Student: A glutamate on one of the target's helices meets two arginines and a tyrosine from this 94-residue minibinder. The target is a putative Se/S carrier protein-like domain-containing protein from Campylobacterota, possibly just one domain of it.

Target sequence: MRGYFLLFTTSSALYAHELLGEIEAYKVSLVPTPREFSSDCGMAVYIEGEEIETAMHCLDEHRIEYEFKSVS

Starting binder: SGFARLAYDLDDPRGVREQLFREQEKEERRFLRELGRVARSPEERERHERYLYEVLAVMTREIEGIESRESAERAIRDAARNMDDLNRQLDLLR

Co-folded model of the target and the binder:
């Protein structure tokens, strides 16, 4: 499973990257928001791994607002 | 930040990239000076330094990808927004 968390602020993107980077099951990186996505923030968190729902629960627990876009 | 105040020739991608890299360098120095003034602990300083360099790395990738008027406009907007939000985090340390 691969995808992007689209965050609404740069600080939330930095924080989400920090939190998800602690989970060894995922490969996570900060990237410029892909051109095909409309976003109010210039950064997104790219993620690879299984059970992306675990990442979603992590962000929800920390009250981080996001939109998730999967890539095929 | 200074990114929004510069005059750009959006039809000159090389020129825009050069302007943004120069401004990036100035903003980095300004941020580090202010962080040294307002940080309350070594941990707080290290966190904000890490955030700065993560933002700068993303900015560099986007600047390097400028090939058109549209990508230049996006890179300028993103640079300004990212640095403005990062500087706002410093203001919260006061």
């Amino acid at each position: 499973m691969r995808g992007y968390f689209l965050l609404f602020t740069t600080s939330s993107a930095l924080y989400a990257h920090e939190l998800l980077g602690e989970i060894e099951a995922y490969k996570v990186s900060l990237v410029p928001t892909p051109r095909e996505f409309s976003s109010d923030c210039g950064m997104a968190v790219y993620i690879e791994g299984e059970e992306i729902e675990t990442a979603m629960h992590c962000l929800d627990e920390h009250r981080i607002e996001y939109e998730f876009k999967s890539v095929s | 930040s200074g990114f929004a105040r510069l005059a750009y020739d959006l039809d000159d991608p090389r020129g825009v990239r050069e302007q943004l890299f120069r401004e990036q360098e100035k903003e980095e120095r300004r941020f580090l000076r202010e962080l040294g003034r307002v940080a309350r602990s070594p941990e707080e300083r290290e966190r904000h330094e890490r955030y700065l360099y993560e933002v700068l790395a993303v900015m560099t990738r986007e600047i390097e990808g400028i090939e058109s008027r549209e990508s230049a406009e996006r890179a300028i907007r993103d640079a300004a927004r990212n640095m403005d939000d990062l500087n706002r985090q410093l203001d919260l340390l006061r």

Tutor: That is the target's Glu18. Binder helix 2 runs past it and the target's Leu14, Leu30 and Pro32, while helix 3 faces the target's Thr10, Ser11, Arg35 and Gly42. All the structures and outcomes we discuss are computed, not measured, and real binding may differ.

Student: In the first round, does the binder swap Y51L reduce affinity?

Tutor: Yes, predicted affinity falls sharply. Tyr51 rests against the target's Leu14 and hydrogen-bonds to its Glu18. With leucine, no reliable complex emerges. Leucine is still hydrophobic, but the ring's reach and the hydroxyl are probably missed.

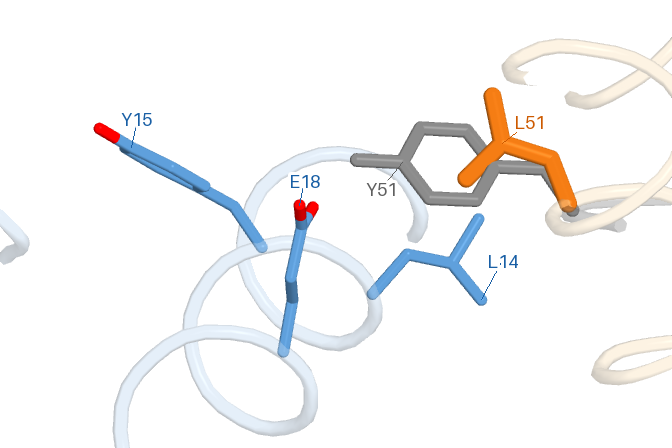
Y51L beside the target's Leu14, Tyr15 and Glu18, with the old side chain gray, the new one orange and target residues blue. Each close-up shows one of several predicted models, with close polar atoms joined by dashes; a bond that most other predictions lack is treated as absent in the text.

Student: Does R74F/N82S improve binding?

Tutor: No, modelled binding is far worse. Arg74 lies against the target's Arg35 and hydrogen-bonds to its Thr33 backbone, while binder Asn82 hydrogen-bonds to target Thr10. The variant's placement is uncertain, and neither swap can be blamed alone.

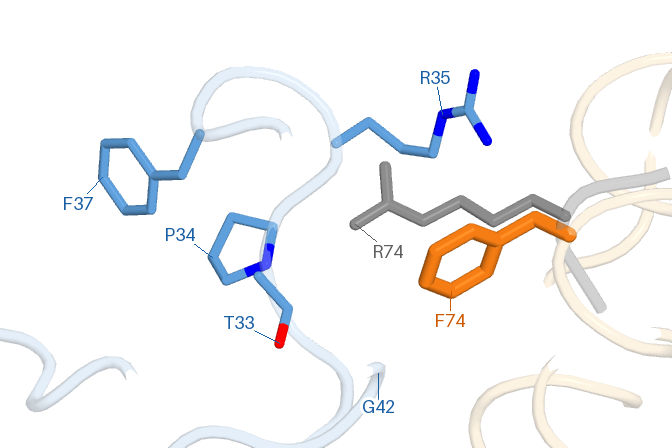
R74F with the target's Thr33, Pro34, Arg35, Phe37 and Gly42.

Student: I'm deciding whether to order N82D. Is it better or worse than the running best?

Tutor: Neither; it is predicted to be about the same, so the start stays. Aspartate lacks the amide's hydrogen-bond donor and loses contact with target Thr10. The binder shifts, and its own Glu18 and Arg22 reach target Arg63, perhaps compensating.

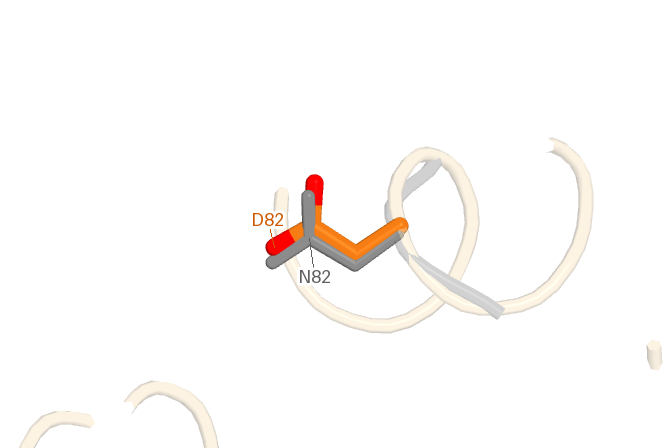
N82D, with the old binder laid onto the new pose and no target residue near enough to draw.

Student: Tighter or looser after R47H?

Tutor: Much looser, by prediction. Arg47 forms a salt bridge with target Glu18, and the histidine variant has no dependable fit. A shorter, mostly neutral side chain is probably a poor substitute in this design.

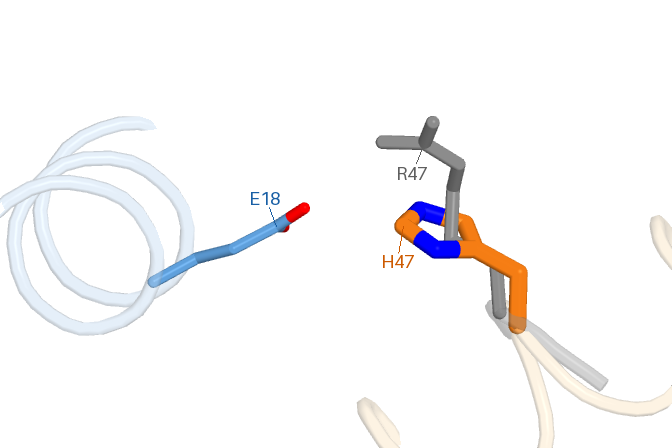
R47H laid onto the earlier pose, with the target's Glu18.

Student: Does R61I compromise recognition of the target?

Tutor: Yes, recognition is expected to suffer badly. Arg61 leans on target Pro32, and with isoleucine the binding mode is unclear. The shorter, branched side chain may not reach that strand as flexible arginine does.

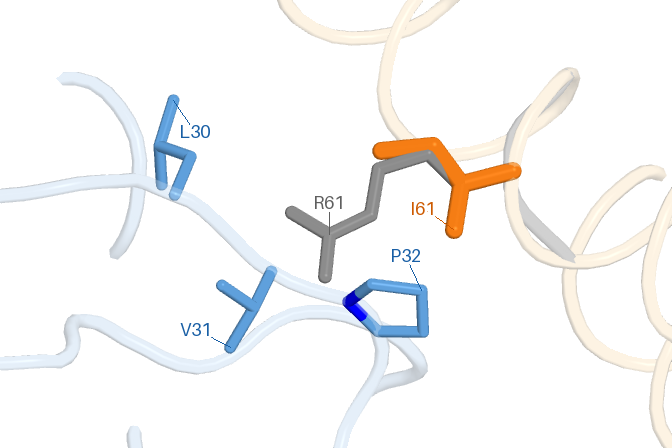
R61I laid onto the earlier pose, with the target's Leu30, Val31 and Pro32.

Student: True or false: relative to the running best, V58L/E62S would favor binding.

Tutor: False; it strongly disfavors computed binding. Val58 nestles among the target's Leu30, Val31, Pro32 and Met43, while binder Glu62 grazes target Gly42. The variant cannot be placed reliably. Leucine may crowd that hydrophobic patch, but the serine could also be responsible.

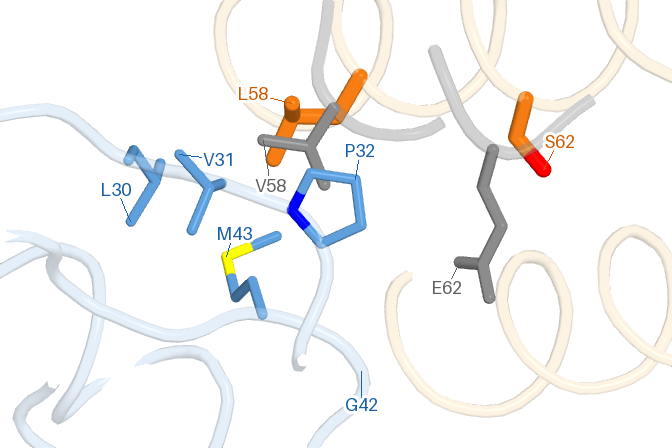
V58L/E62S with the target's Leu30, Val31, Pro32, Gly42 and Met43.

Student: Does V58M/D85G reduce affinity?

Tutor: Yes, predicted affinity decreases. Methionine puts a longer chain where valine meets that same patch, and glycine removes the side chain that hydrogen-bonds to the target's Thr10 and Ser11. Glycine may also loosen helix 3. Either swap could matter, and no trustworthy structure emerges.

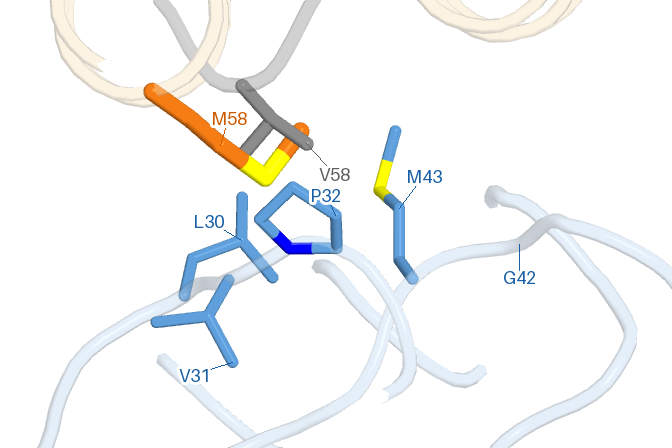
V58M with the target's Leu30, Val31, Pro32, Gly42 and Met43.

Student: Does S71D improve binding?

Tutor: Yes, modelled binding improves. Ser71, on helix 3, only brushes Arg35 in a target loop, whereas aspartate forms a salt bridge with it. Pairing those opposite charges likely explains the gain, and this variant becomes the running best.

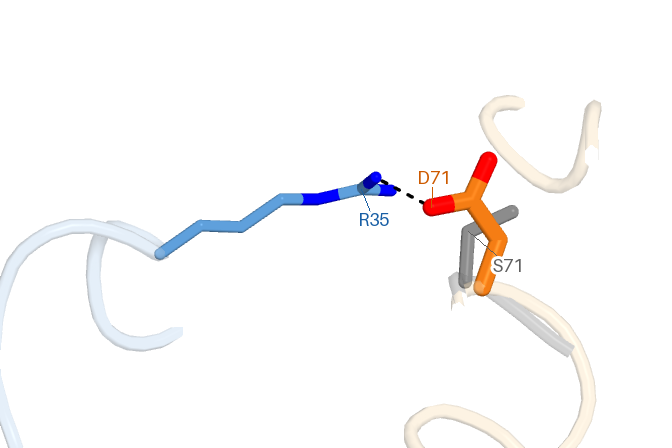
S71D with the target's Arg35.

Student: Should I order D78E on top of that? Does it bind better or worse?

Tutor: Far worse, according to the prediction. Asp78 sits against target Gly42, but glutamate keeps no lasting contact, and the binder lies differently. Glycine allows a close approach, so there may be no room for an extra methylene, even with the charge unchanged.

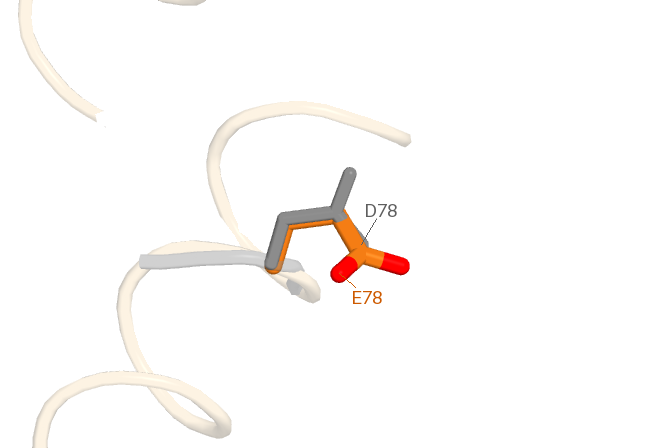
D78E, with the old binder laid onto the new pose and no target residue near enough to draw.

Student: Tighter or looser after A57D/R81H?

Tutor: Tighter, as modelled, and both swaps join the running best. Position 57 has no stable target contact before or after. Arg81 hydrogen-bonds to the target's Asp40 backbone, while His81 skims its Phe8, Thr9, Thr10, Asp40 and Cys41. Binder Asn82 gains contact with target Met43, and binder Arg61 loses target Val31. These changes don't clearly explain the gain or single out either swap.

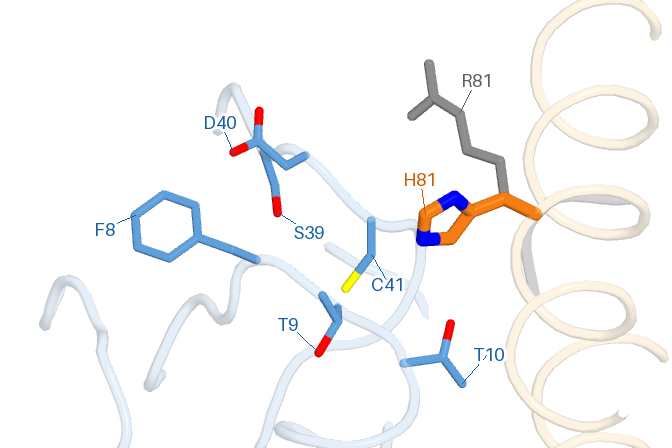
R81H with the target's Phe8, Thr9, Thr10, Ser39, Asp40 and Cys41.

Student: Does L86V/Q89S compromise recognition?

Tutor: Yes, predicted recognition is much poorer. Position 86 only grazes target Leu14 with either side chain, but Gln89 rests on target Ser11 and serine loses that contact. The shorter reach may matter, though this round doesn't separate the swaps.

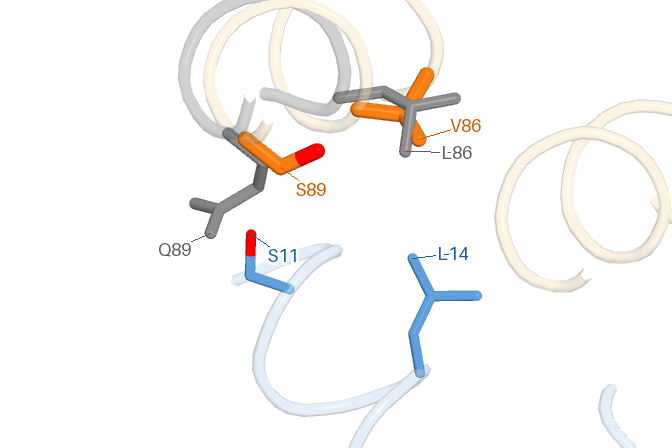
L86V/Q89S with the target's Ser11 and Leu14.

Student: True or false: E54Y/D78N would favor binding.

Tutor: False; a large loss is expected. Glu54 lies against target Leu30 and Asp78 against target Gly42, and the variant has no convincing fit. The ring's bulk or the removal of either negative charge could be the cause.

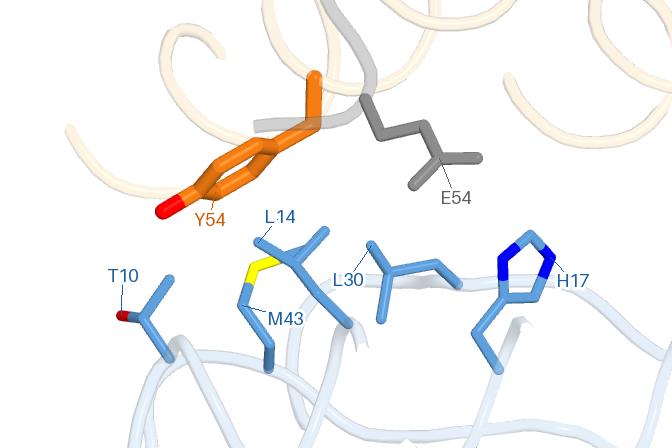
E54Y with the target's Thr10, Leu14, His17, Leu30 and Met43.

Student: Does Y51N reduce affinity?

Tutor: Yes, computed affinity drops steeply, and the binder's position becomes uncertain. Asparagine can form hydrogen bonds, but is probably too short to cover the target's Leu14 and reach its Glu18 as tyrosine does.

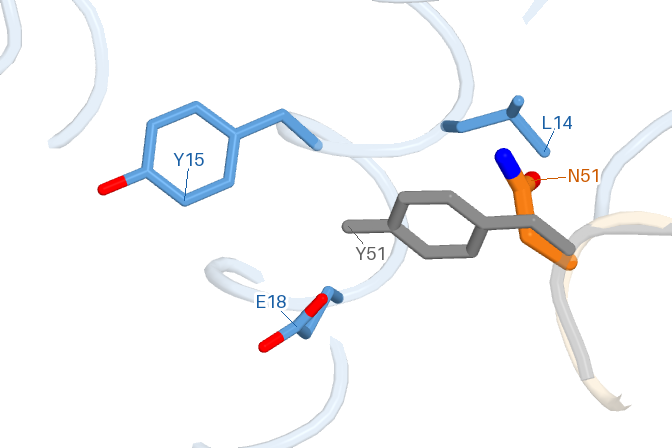
Y51N laid onto the earlier pose, with the target's Leu14, Tyr15 and Glu18.

Student: Does D85R improve binding?

Tutor: No, predicted binding is far worse. Asp85 touches target Thr10 and hydrogen-bonds to both the backbone and side chain of target Ser11. A carboxylate suits the start of a helix, where backbone NH groups are exposed. Long, positive arginine presumably cannot fill that role, and it gives no reliable complex.

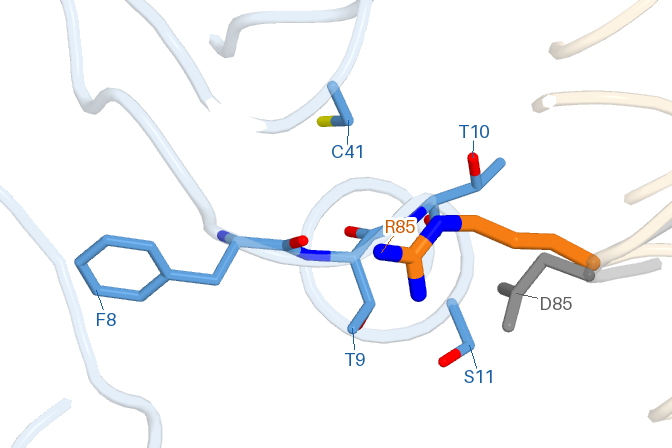
D85R laid onto the earlier pose, with the target's Phe8, Thr9, Thr10, Ser11 and Cys41.

Student: If I order R50L, should I expect better or worse binding than the running best?

Tutor: Expect much worse. Arg50 forms a salt bridge with target Glu18, which uncharged leucine cannot do. That is a plausible cause, although the variant's structure is too doubtful to confirm it.

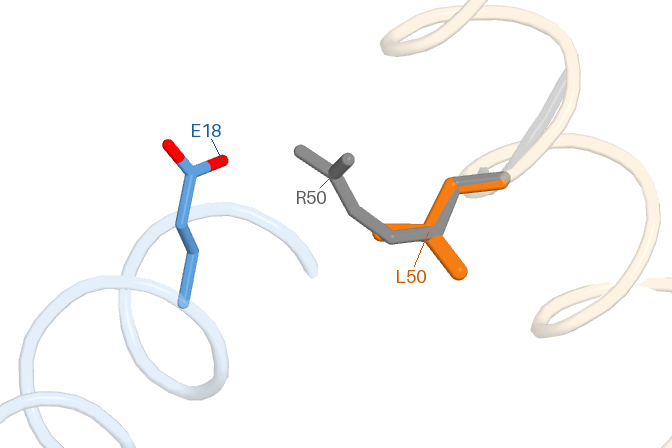
R50L laid onto the earlier pose, with the target's Glu18.

Student: Tighter or looser after R74Y?

Tutor: Tighter, by prediction, so the running best now includes it. Before the swap, Arg74 holds its positive charge close to target Arg35. Tyrosine keeps the packing and probably relieves the repulsion. Binder Glu54 also gains contact with target Leu14, while binder Arg47 loses its bridge to target Glu18 and binder Arg61 leaves target Pro32.

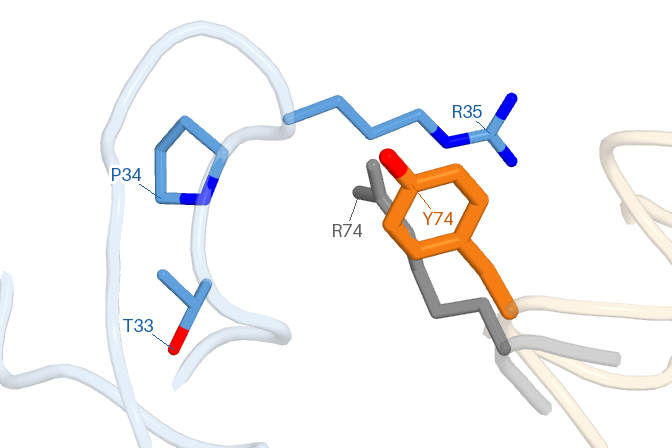
R74Y with the target's Thr33, Pro34 and Arg35.

Student: Does Y51W compromise recognition?

Tutor: Yes, modelled recognition declines. Tryptophan still covers the target's Leu14 and also reaches its Ser11, but the hydrogen bond to its Glu18 disappears. More ring surface apparently doesn't make up for tyrosine's hydroxyl.

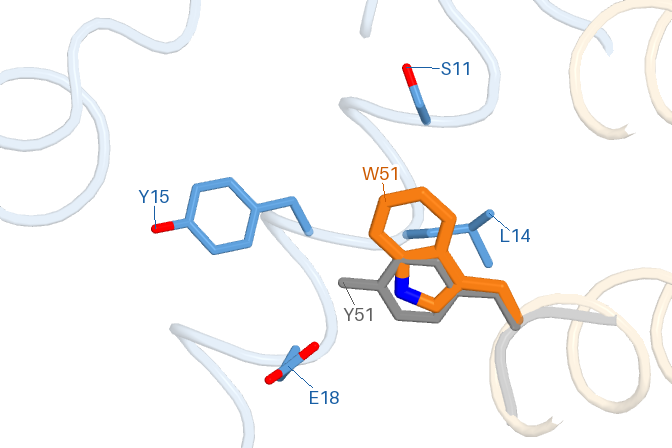
Y51W with the target's Ser11, Leu14, Tyr15 and Glu18.

Student: True or false: L86V alone would favor binding.

Tutor: False; it disfavors predicted binding. Both side chains make only glancing contact with target Leu14, so the contacts don't explain it. Valine's lower preference for helices is one possibility.

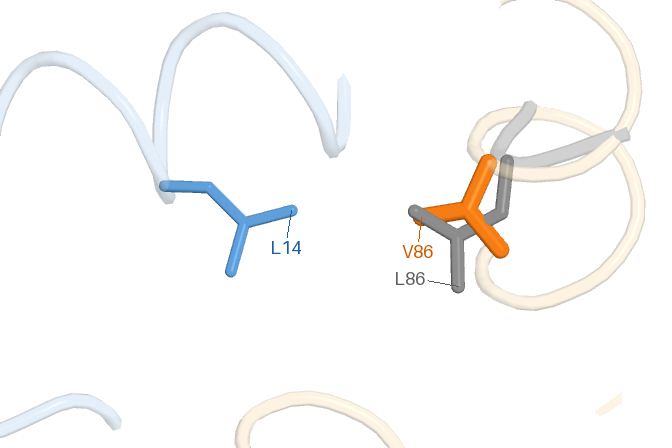
L86V with the target's Leu14.

Student: Does N82L reduce affinity?

Tutor: Yes, expected affinity falls a long way. Asn82 touches the target's Thr10 and Met43, hydrogen-bonding to the threonine. Leucine keeps the packing and adds target Gly42, but loses that bond. Nearby, binder Asp85 trades its hydrogen bonds to target Ser11 for bonding to target Thr10. Leucine seems to disturb a polar network that matters in this orientation.

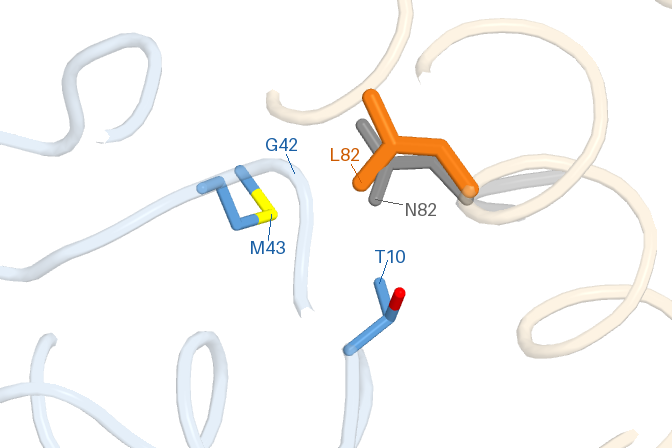
N82L with the target's Thr10, Gly42 and Met43.

Student: Which design comes out best overall?

Tutor: The one carrying A57D/S71D/R74Y/R81H. It is predicted to bind far better than the start, and its interface is modelled with confidence.

Final binder: SGFARLAYDLDDPRGVREQLFREQEKEERRFLRELGRVARSPEERERHERYLYEVLDVMTREIEGIESREDAEYAIRDAAHNMDDLNRQLDLLR

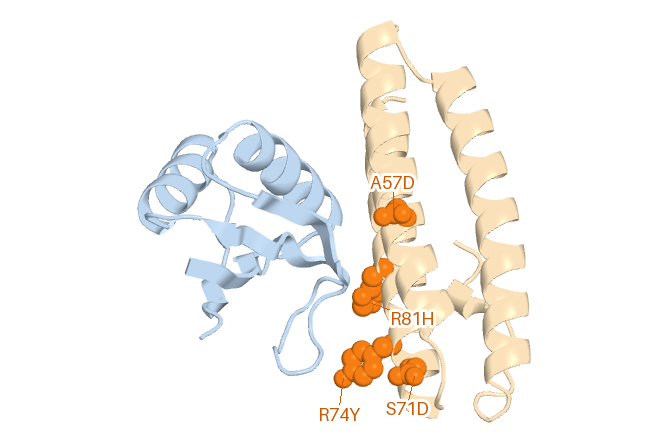
The whole final complex, with the target pale blue, the binder pale orange and the side chains of A57D/S71D/R74Y/R81H as orange spheres.

Student: So what does this target want from a binder?

Tutor: On helix 2, the predictions favor positive Arg50 opposite target Glu18, with Tyr51 bonding to that glutamate and covering target Leu14. Binder Glu54, Val55 and compact Val58 together cover the target's Leu14, Leu30, Pro32 and Met43, while binder Arg61 reaches the target's Leu30 backbone.

On helix 3, they favor negative Asp71 and neutral, aromatic Tyr74 around target Arg35, and short Asp78 against target Gly42. The target's Thr10 and Ser11 suit polar partners: hydrogen bonds from binder Asn82 and Asp85, with Gln89 alongside. Binder Asp57 and His81 are supported only as a pair.

The predictions discourage a positive charge at binder position 74, replacing Tyr51, lengthening Asp78, and putting leucine at 82 or arginine at 85. Shorter side chains at 47, 50, 61 and 86 also fare badly. So do larger ones at 58, though those appear only alongside other swaps.